The surface covered by this nanobody lies on a BLUF domain-containing protein from Burkholderiales. It takes in one face of a helix, the edge of a neighboring strand and the chain's C-terminal tail. All structures and binding effects described here come from computation rather than measurement.

Target sequence: MLEQLVYISRVSPAVTRMDVQRILWVSQIRNRRLDVTGMLALIDSHFVQVLEGRSEALTELMQRIGQDPRHEQLRVLVHEPIDRRRFASWSMGLVDRHQWTREAEQLCQTGRVEGQSMDELIGRLFAEEP

Starting nanobody: QVQLQESGGGLVQAGGSLRLSCTTSGLTSSINYVSWFRQAPGEEREFVGAISVSSGSTDYADSVKGRFTISRDNAKNTFYLQMNSLKTEDTAVYYCAAIARVTPTGNRYRNYWGQGTQVTVSS

Numbering runs sequentially along each chain and follows no antibody scheme. At the start, the nanobody's framework and CDR loops gather around the target's helix, from Arg17 to Ile29, while CDR3 also runs beside the strand at Leu94 to Asp96. Every replacement is in the binder, and each variant is built from and compared with the best design so far.

## Variant 1: position 111

Asn111Pro is predicted to strengthen binding. The CDR3 asparagine hydrogen-bonds to the target's Trp25, Gln28 and Leu24 backbone. Proline gives up those side-chain bonds but still rests against Leu24 and Gln28. Its nonpolar ring may suit the leucine, and its restricted backbone may help hold the loop in shape. This becomes the best design so far.

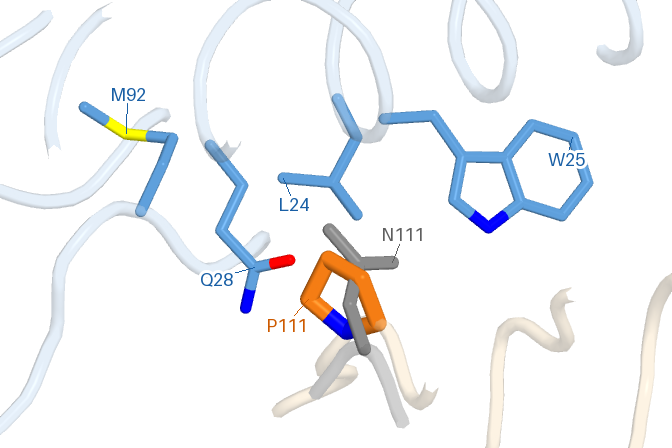
Asn111Pro beside the target's Leu24, Trp25, Gln28 and Met92, with the old side chain in gray, the new one in orange and target residues in blue. These views use one predicted model apiece and draw its polar contacts as dashes; the text goes by what most predictions agree on, which may be fewer bonds.

## Variant 2: positions 35, 107, 109 and 110

Ser35Ala + Asn107Glu + Tyr109Lys + Arg110Gly gives a far poorer predicted binder. The binder's Asn107 and Tyr109 normally pair backbone to backbone with the target's Asp96 and Leu94, as strands do in a sheet. Both pairings disappear, Gly110 lacks the arginine's contact with target Trp90, and the nanobody shifts position. Ala35 still touches target Trp25, so the detached CDR3 is the likelier cause.

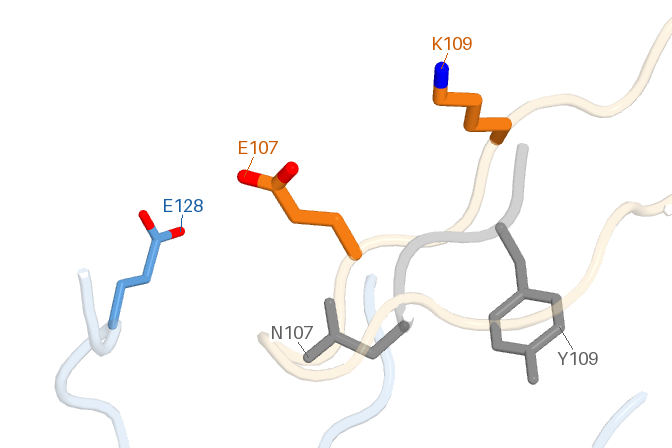
Asn107Glu and Tyr109Lys with the target's Glu128, the old binder superimposed on the new pose.

## Variant 3: position 98

Ala98Thr is expected to hurt. The alanine's backbone hydrogen-bonds to the target's Trp25, whereas threonine only grazes that residue. The binder's Tyr33 and Ser35 lose touch with the tryptophan too, suggesting that a branched side chain at the base of CDR3 disturbs the fit around the ring.

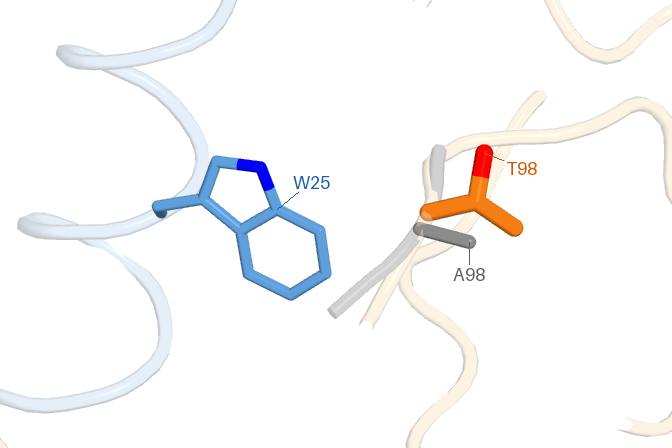
Ala98Thr next to the target's Trp25.

## Variant 4: positions 33, 59, 106 and 107

Tyr33His + Asp59Ser + Gly106Ser + Asn107Glu is computed to be unfavorable. His33 keeps the tyrosine's contacts and adds a hydrogen bond to the target's Gln21, but Ser59 cannot replace the aspartate's salt bridge to target Arg22. Glu107 trades backbone pairing with the target's Asp96 for a salt bridge to its Arg97, and sits close to the like charge of its Glu129. The new polar contacts apparently fail to repay the losses.

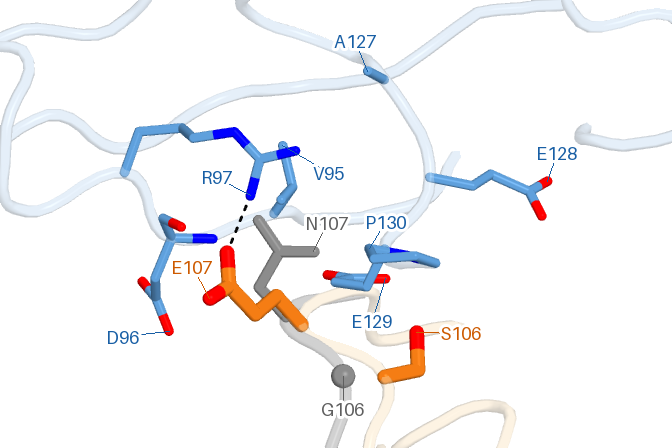
Asn107Glu and Gly106Ser near the target's Val95 to Arg97 and Ala127 to Pro130.

## Variant 5: position 35

Ser35Leu is predicted to weaken binding sharply. Like serine, leucine lies against the target's Trp25, but the binder's Tyr33 and Ala50 now lose contact with that ring. A hydrophobic side chain usually suits a tryptophan, yet here it probably takes up space that the ring needs.

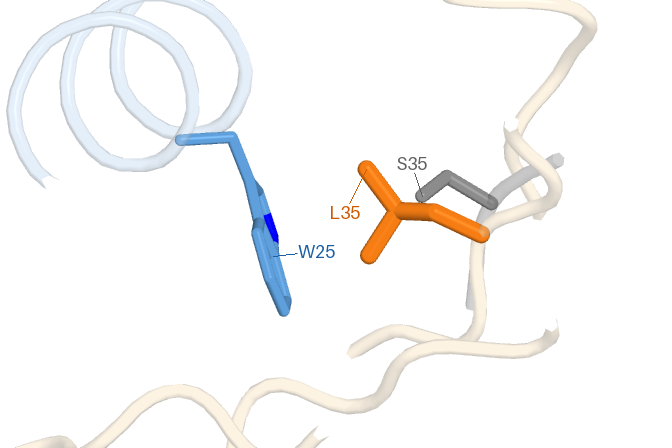
Ser35Leu against the target's Trp25.

## Variant 6: position 50

Ala50Val is predicted to be neutral. Valine in CDR2 touches the same target residues as alanine, Met18 and Trp25, while the binder's Tyr33 slips off the tryptophan. There seems to be room for a slightly larger nonpolar group but no net gain from it, and alanine stays.

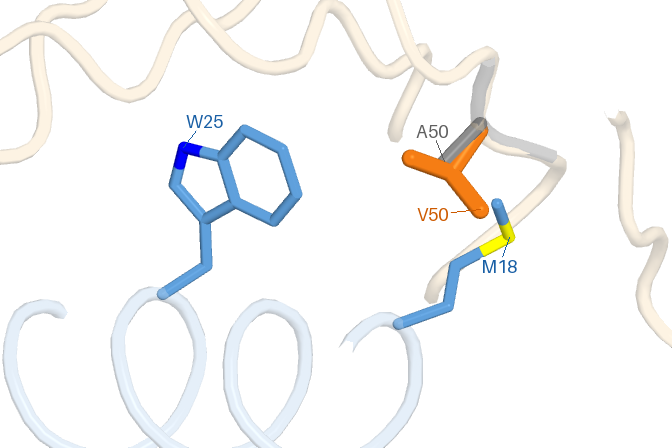
Ala50Val beside the target's Met18 and Trp25.

## Variant 7: positions 34, 103, 105 and 108

Val34Met + Thr103Ser + Thr105Pro + Arg108Ile is expected to help. Ile108 gives up the arginine's contacts with the target's Met39 and Phe126 backbone, but keeps its Trp90 and Glu128 and adds its Val95, a nonpolar partner well suited to isoleucine. Ser103 gains a hydrogen bond to the backbone of target Glu128, and the binder's Gly106 gains one to target Arg97.

Pro105 loses the threonine's bond to the target's Pro130 backbone, though it may stiffen the loop. Met34, like valine, is hardly in the interface. No single replacement can take the credit, and all four join Pro111 in the best design so far.

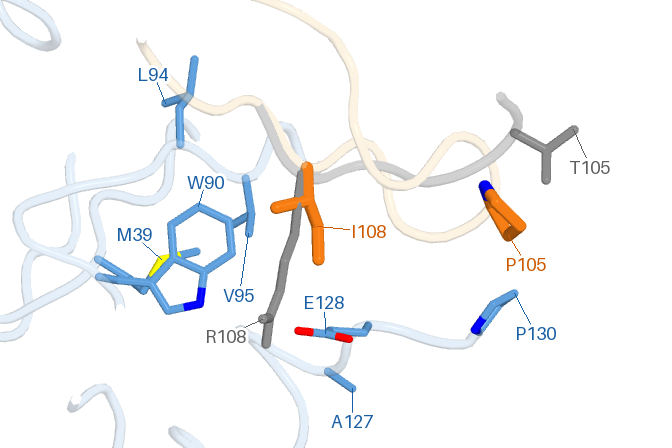
Arg108Ile and Thr105Pro with the target's Met39, Trp90, Leu94, Val95, Ala127, Glu128 and Pro130.

## Variant 8: positions 99, 103, 106 and 112

Ile99Glu + Ser103Thr + Gly106Pro + Tyr112Asp is computed to be strongly unfavorable. Ile99 lies across the target's Gln21, Leu24 and Trp25. Glutamate finds a salt bridge to target Arg17 and a hydrogen bond to Gln21, but leaves Leu24 and brings a charge to a largely nonpolar patch, which may be costly. Thr103 and Pro106 also lose the hydrogen bonds to the target's Glu128 and Arg97, so the damage may have several sources.

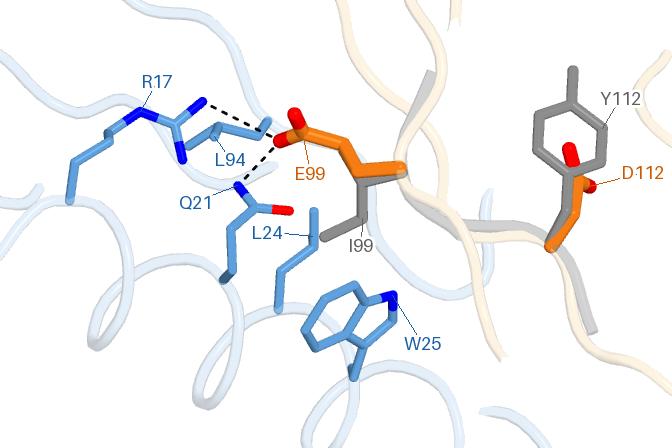
Ile99Glu and Tyr112Asp with the target's Arg17, Gln21, Leu24, Trp25 and Leu94.

## Variant 9: positions 59, 97, 103 and 112

Asp59Gly + Ala97Gly + Ser103Gly + Tyr112Arg is a poorer predicted binder. Each glycine removes something: the salt bridge to the target's Arg22, the methyl group against its Trp25, and the hydrogen bond to its Glu128. Arg112 stays as peripheral as the tyrosine. Lost contacts and a more flexible backbone could both contribute.

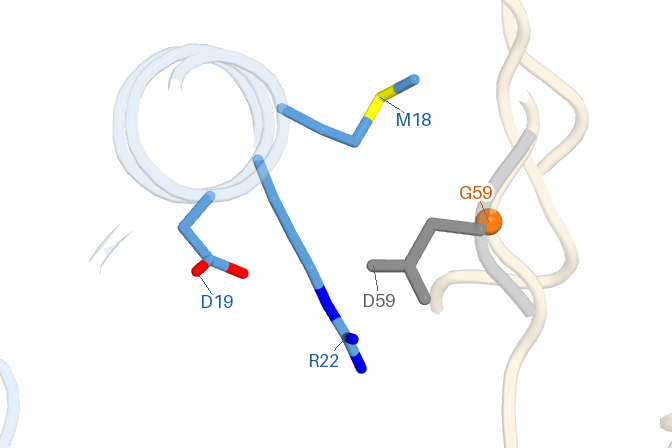
Asp59Gly near the target's Met18, Asp19 and Arg22.

## Variant 10: position 33

Tyr33Met is predicted to be deleterious. Methionine reaches the same target residues as the CDR1 tyrosine, namely Met18, Gln21 and Trp25, but the binder's Ala50 loses contact with Met18 and Trp25. A flat, rigid ring may support this part of the interface better than a flexible chain.

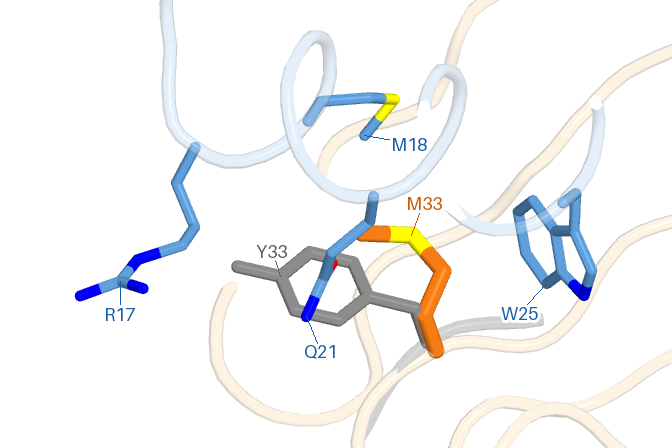
Tyr33Met among the target's Arg17, Met18, Gln21 and Trp25.

## Variant 11: position 107

Asn107Tyr is expected to hurt binding. The backbone pairing with the target's Asp96 survives, but the asparagine's additional packing against that residue does not. The hydrogen bonds from the binder's Ser103 and Gly106 to the target's Glu128 and Arg97 also vanish, so the bulky ring may unsettle the tip of CDR3.

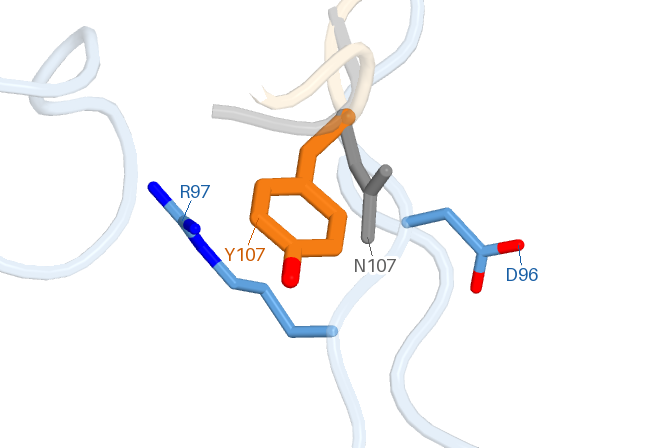
Asn107Tyr beside the target's Asp96 and Arg97.

## Variant 12: positions 33, 35, 98 and 106

Tyr33Phe + Ser35Thr + Ala98Pro + Gly106Asp is predicted to weaken binding. Phe33 and Thr35 both leave the target's Trp25, the former picking up its Arg17 and the latter hydrogen-bonding to its Gln21. Pro98 lacks the alanine's backbone bond to the tryptophan. Asp106 keeps the bond to target Arg97 but brings a negative charge near target Glu128. A looser hold on Trp25 is a plausible common thread.

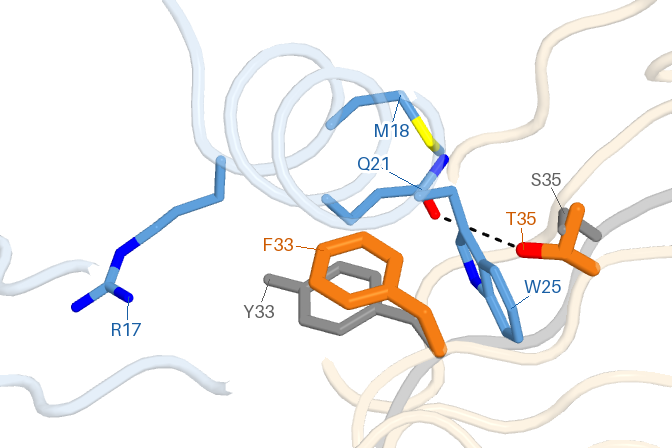
Tyr33Phe and Ser35Thr with the target's Arg17, Met18, Gln21 and Trp25.

## Variant 13: positions 33, 35, 98 and 110

Tyr33Asp + Ser35Trp + Ala98Leu + Arg110Glu is expected to hurt badly. Trp35 spreads over the target's Met18, Gln21, Arg22 and Trp25, much more than serine covers. However, Asp33 loses Trp25, Leu98 loses the backbone bond to it, and Glu110 draws back from target Trp90. The binder's Arg45 also parts from target Ile29, as if the added bulk were levering the framework off the helix.

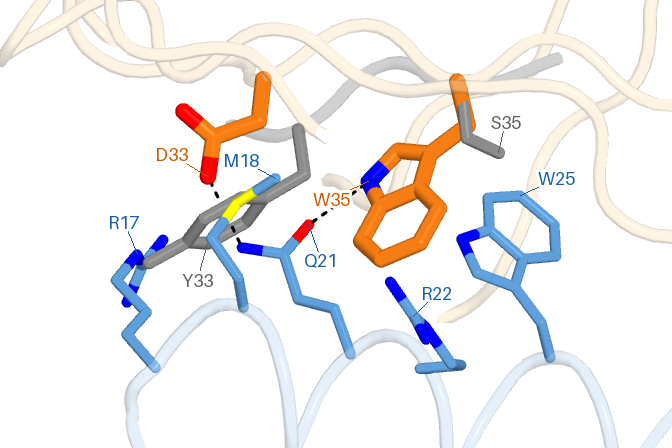
Tyr33Asp and Ser35Trp with the target's Arg17, Met18, Gln21, Arg22 and Trp25.

## Variant 14: positions 33, 59, 98 and 109

Tyr33Leu + Asp59Glu + Ala98Ser + Tyr109Glu is predicted to be highly deleterious. The replaced residues largely keep their partners. Glu109 still pairs with the target's Leu94 and even adds a salt bridge to its Arg17 and a hydrogen bond to its Gln21. Elsewhere, the binder's Ala50 leaves target Trp25, and its Ser103 and Gly106 lose their hydrogen bonds. Removing two aromatic rings may matter, but the contacts do not fully explain so large a drop.

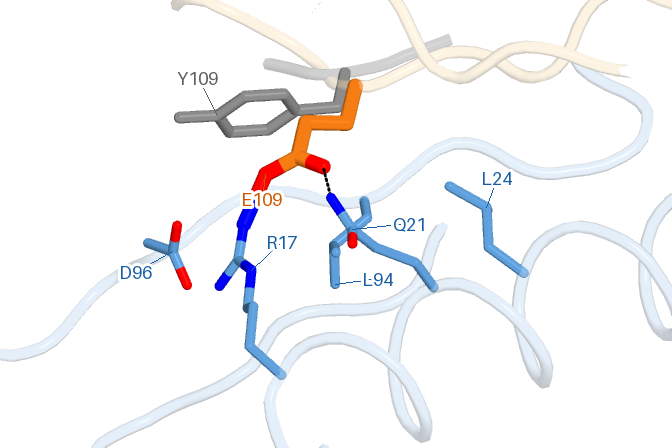
Tyr109Glu with the target's Arg17, Gln21, Leu24, Leu94 and Asp96.

## Variant 15: positions 33, 52, 107 and 111

Tyr33Phe + Ser52Arg + Asn107Ile + Pro111Leu is computed to leave binding about the same. Ile107 preserves the backbone pairing with the target's Asp96 and leans on its Val95, while Leu111 covers the target's Leu24, Trp25 and Gln28. On the other hand, Phe33 leaves Trp25, and Arg52 meets the like charge of target Arg17. Added nonpolar contact may offset these costs. None of the four is carried forward.

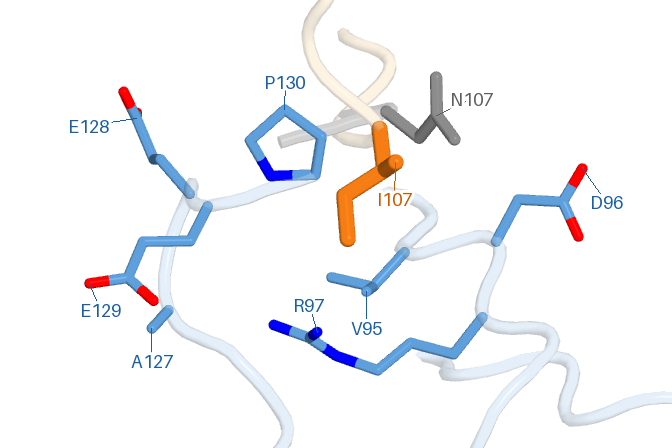
Asn107Ile near the target's Val95 to Arg97 and Ala127 to Pro130.

## Variant 16: position 106

Gly106Tyr makes a poorer predicted binder. Tyrosine lies along the target's tail from Glu128 to Pro130 and hydrogen-bonds to the Glu128 backbone. In exchange, the glycine's bond to target Arg97 goes, as does the bond from the binder's Ser103 to Glu128. This turn may depend on the compactness and backbone freedom of glycine.

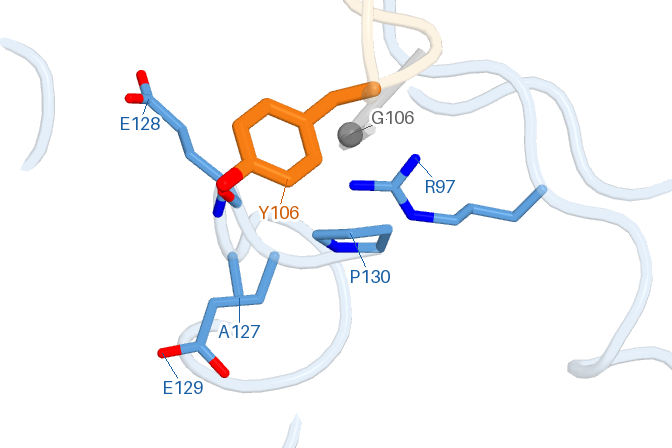
Gly106Tyr with the target's Arg97 and Ala127 to Pro130.

## Variant 17: position 35

Ser35Met is predicted to weaken binding greatly. Methionine reaches beyond the target's Trp25 to its Gln21 and Arg22, but the binder's Tyr33, Ala50 and Ala98 all lose their contacts with the tryptophan. As with leucine, the larger side chain seems to crowd the ring away from its other partners.

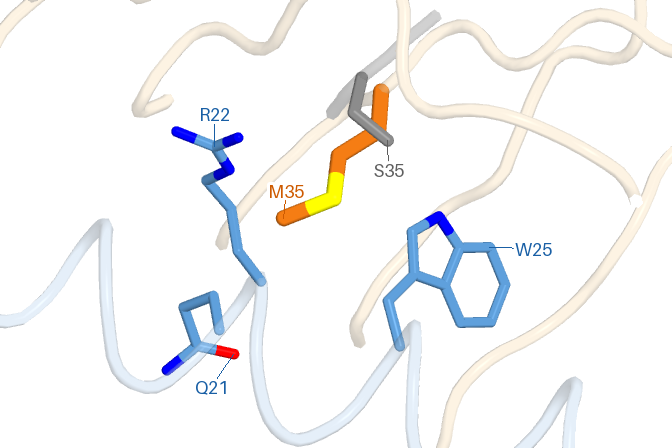
Ser35Met beside the target's Gln21, Arg22 and Trp25.

## What this target wants

The best design overall is variant 7, which carries Val34Met + Thr103Ser + Thr105Pro + Arg108Ile + Asn111Pro. It is a far better predicted binder than the starting nanobody, and its interface is modelled with confidence.

Final nanobody: QVQLQESGGGLVQAGGSLRLSCTTSGLTSSINYMSWFRQAPGEEREFVGAISVSSGSTDYADSVKGRFTISRDNAKNTFYLQMNSLKTEDTAVYYCAAIARVSPPGNIYRPYWGQGTQVTVSS

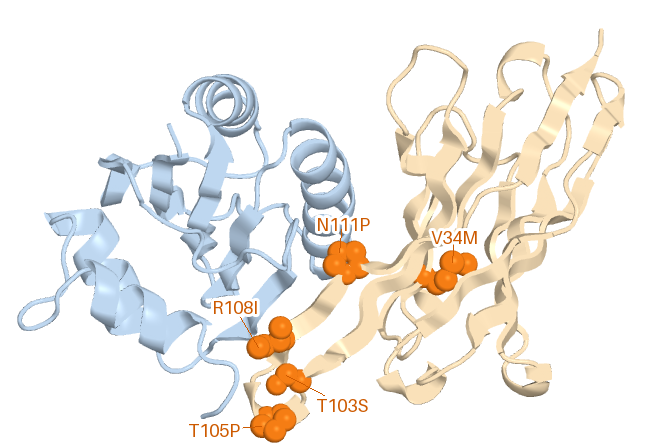
The final complex, with the target in pale blue, the binder in pale orange and the side chains that differ from the start as orange spheres.

Above all, the predictions favor a close-fitting pocket for the target's Trp25. Its walls are the binder's Tyr33, Phe37, Ile99 and Trp113, and it is lined by small residues: Ser35, Ala50, Ala97 and Ala98. Position 35 is especially sensitive to bulk, position 98 does best as alanine, and position 50 tolerates valine. An aromatic ring appears preferable at 33, and a nonpolar residue suits 111, next to the target's Leu24.

Along the target's strand, the predictions favor keeping the backbone pairing of the binder's Asn107 and Tyr109 with Asp96 and Leu94. The binder's Gly106 and Ser103 hold the loop against the target's Arg97 and Glu128, while its Ile108 and Arg110 cover target Trp90. At the rim, the binder's Asp59 pairs with target Arg22, and its framework Glu44, never itself varied, with the target's Arg30, Arg33 and Arg64.

The changes to avoid are large side chains at binder positions 35 and 106, tyrosine at 107, and probably charges at 99 and 109, although those were tested only in combinations. In these models, a new salt bridge or a wider contact patch is seldom worth loosening the pocket around Trp25 or the hydrogen bonds that anchor CDR3.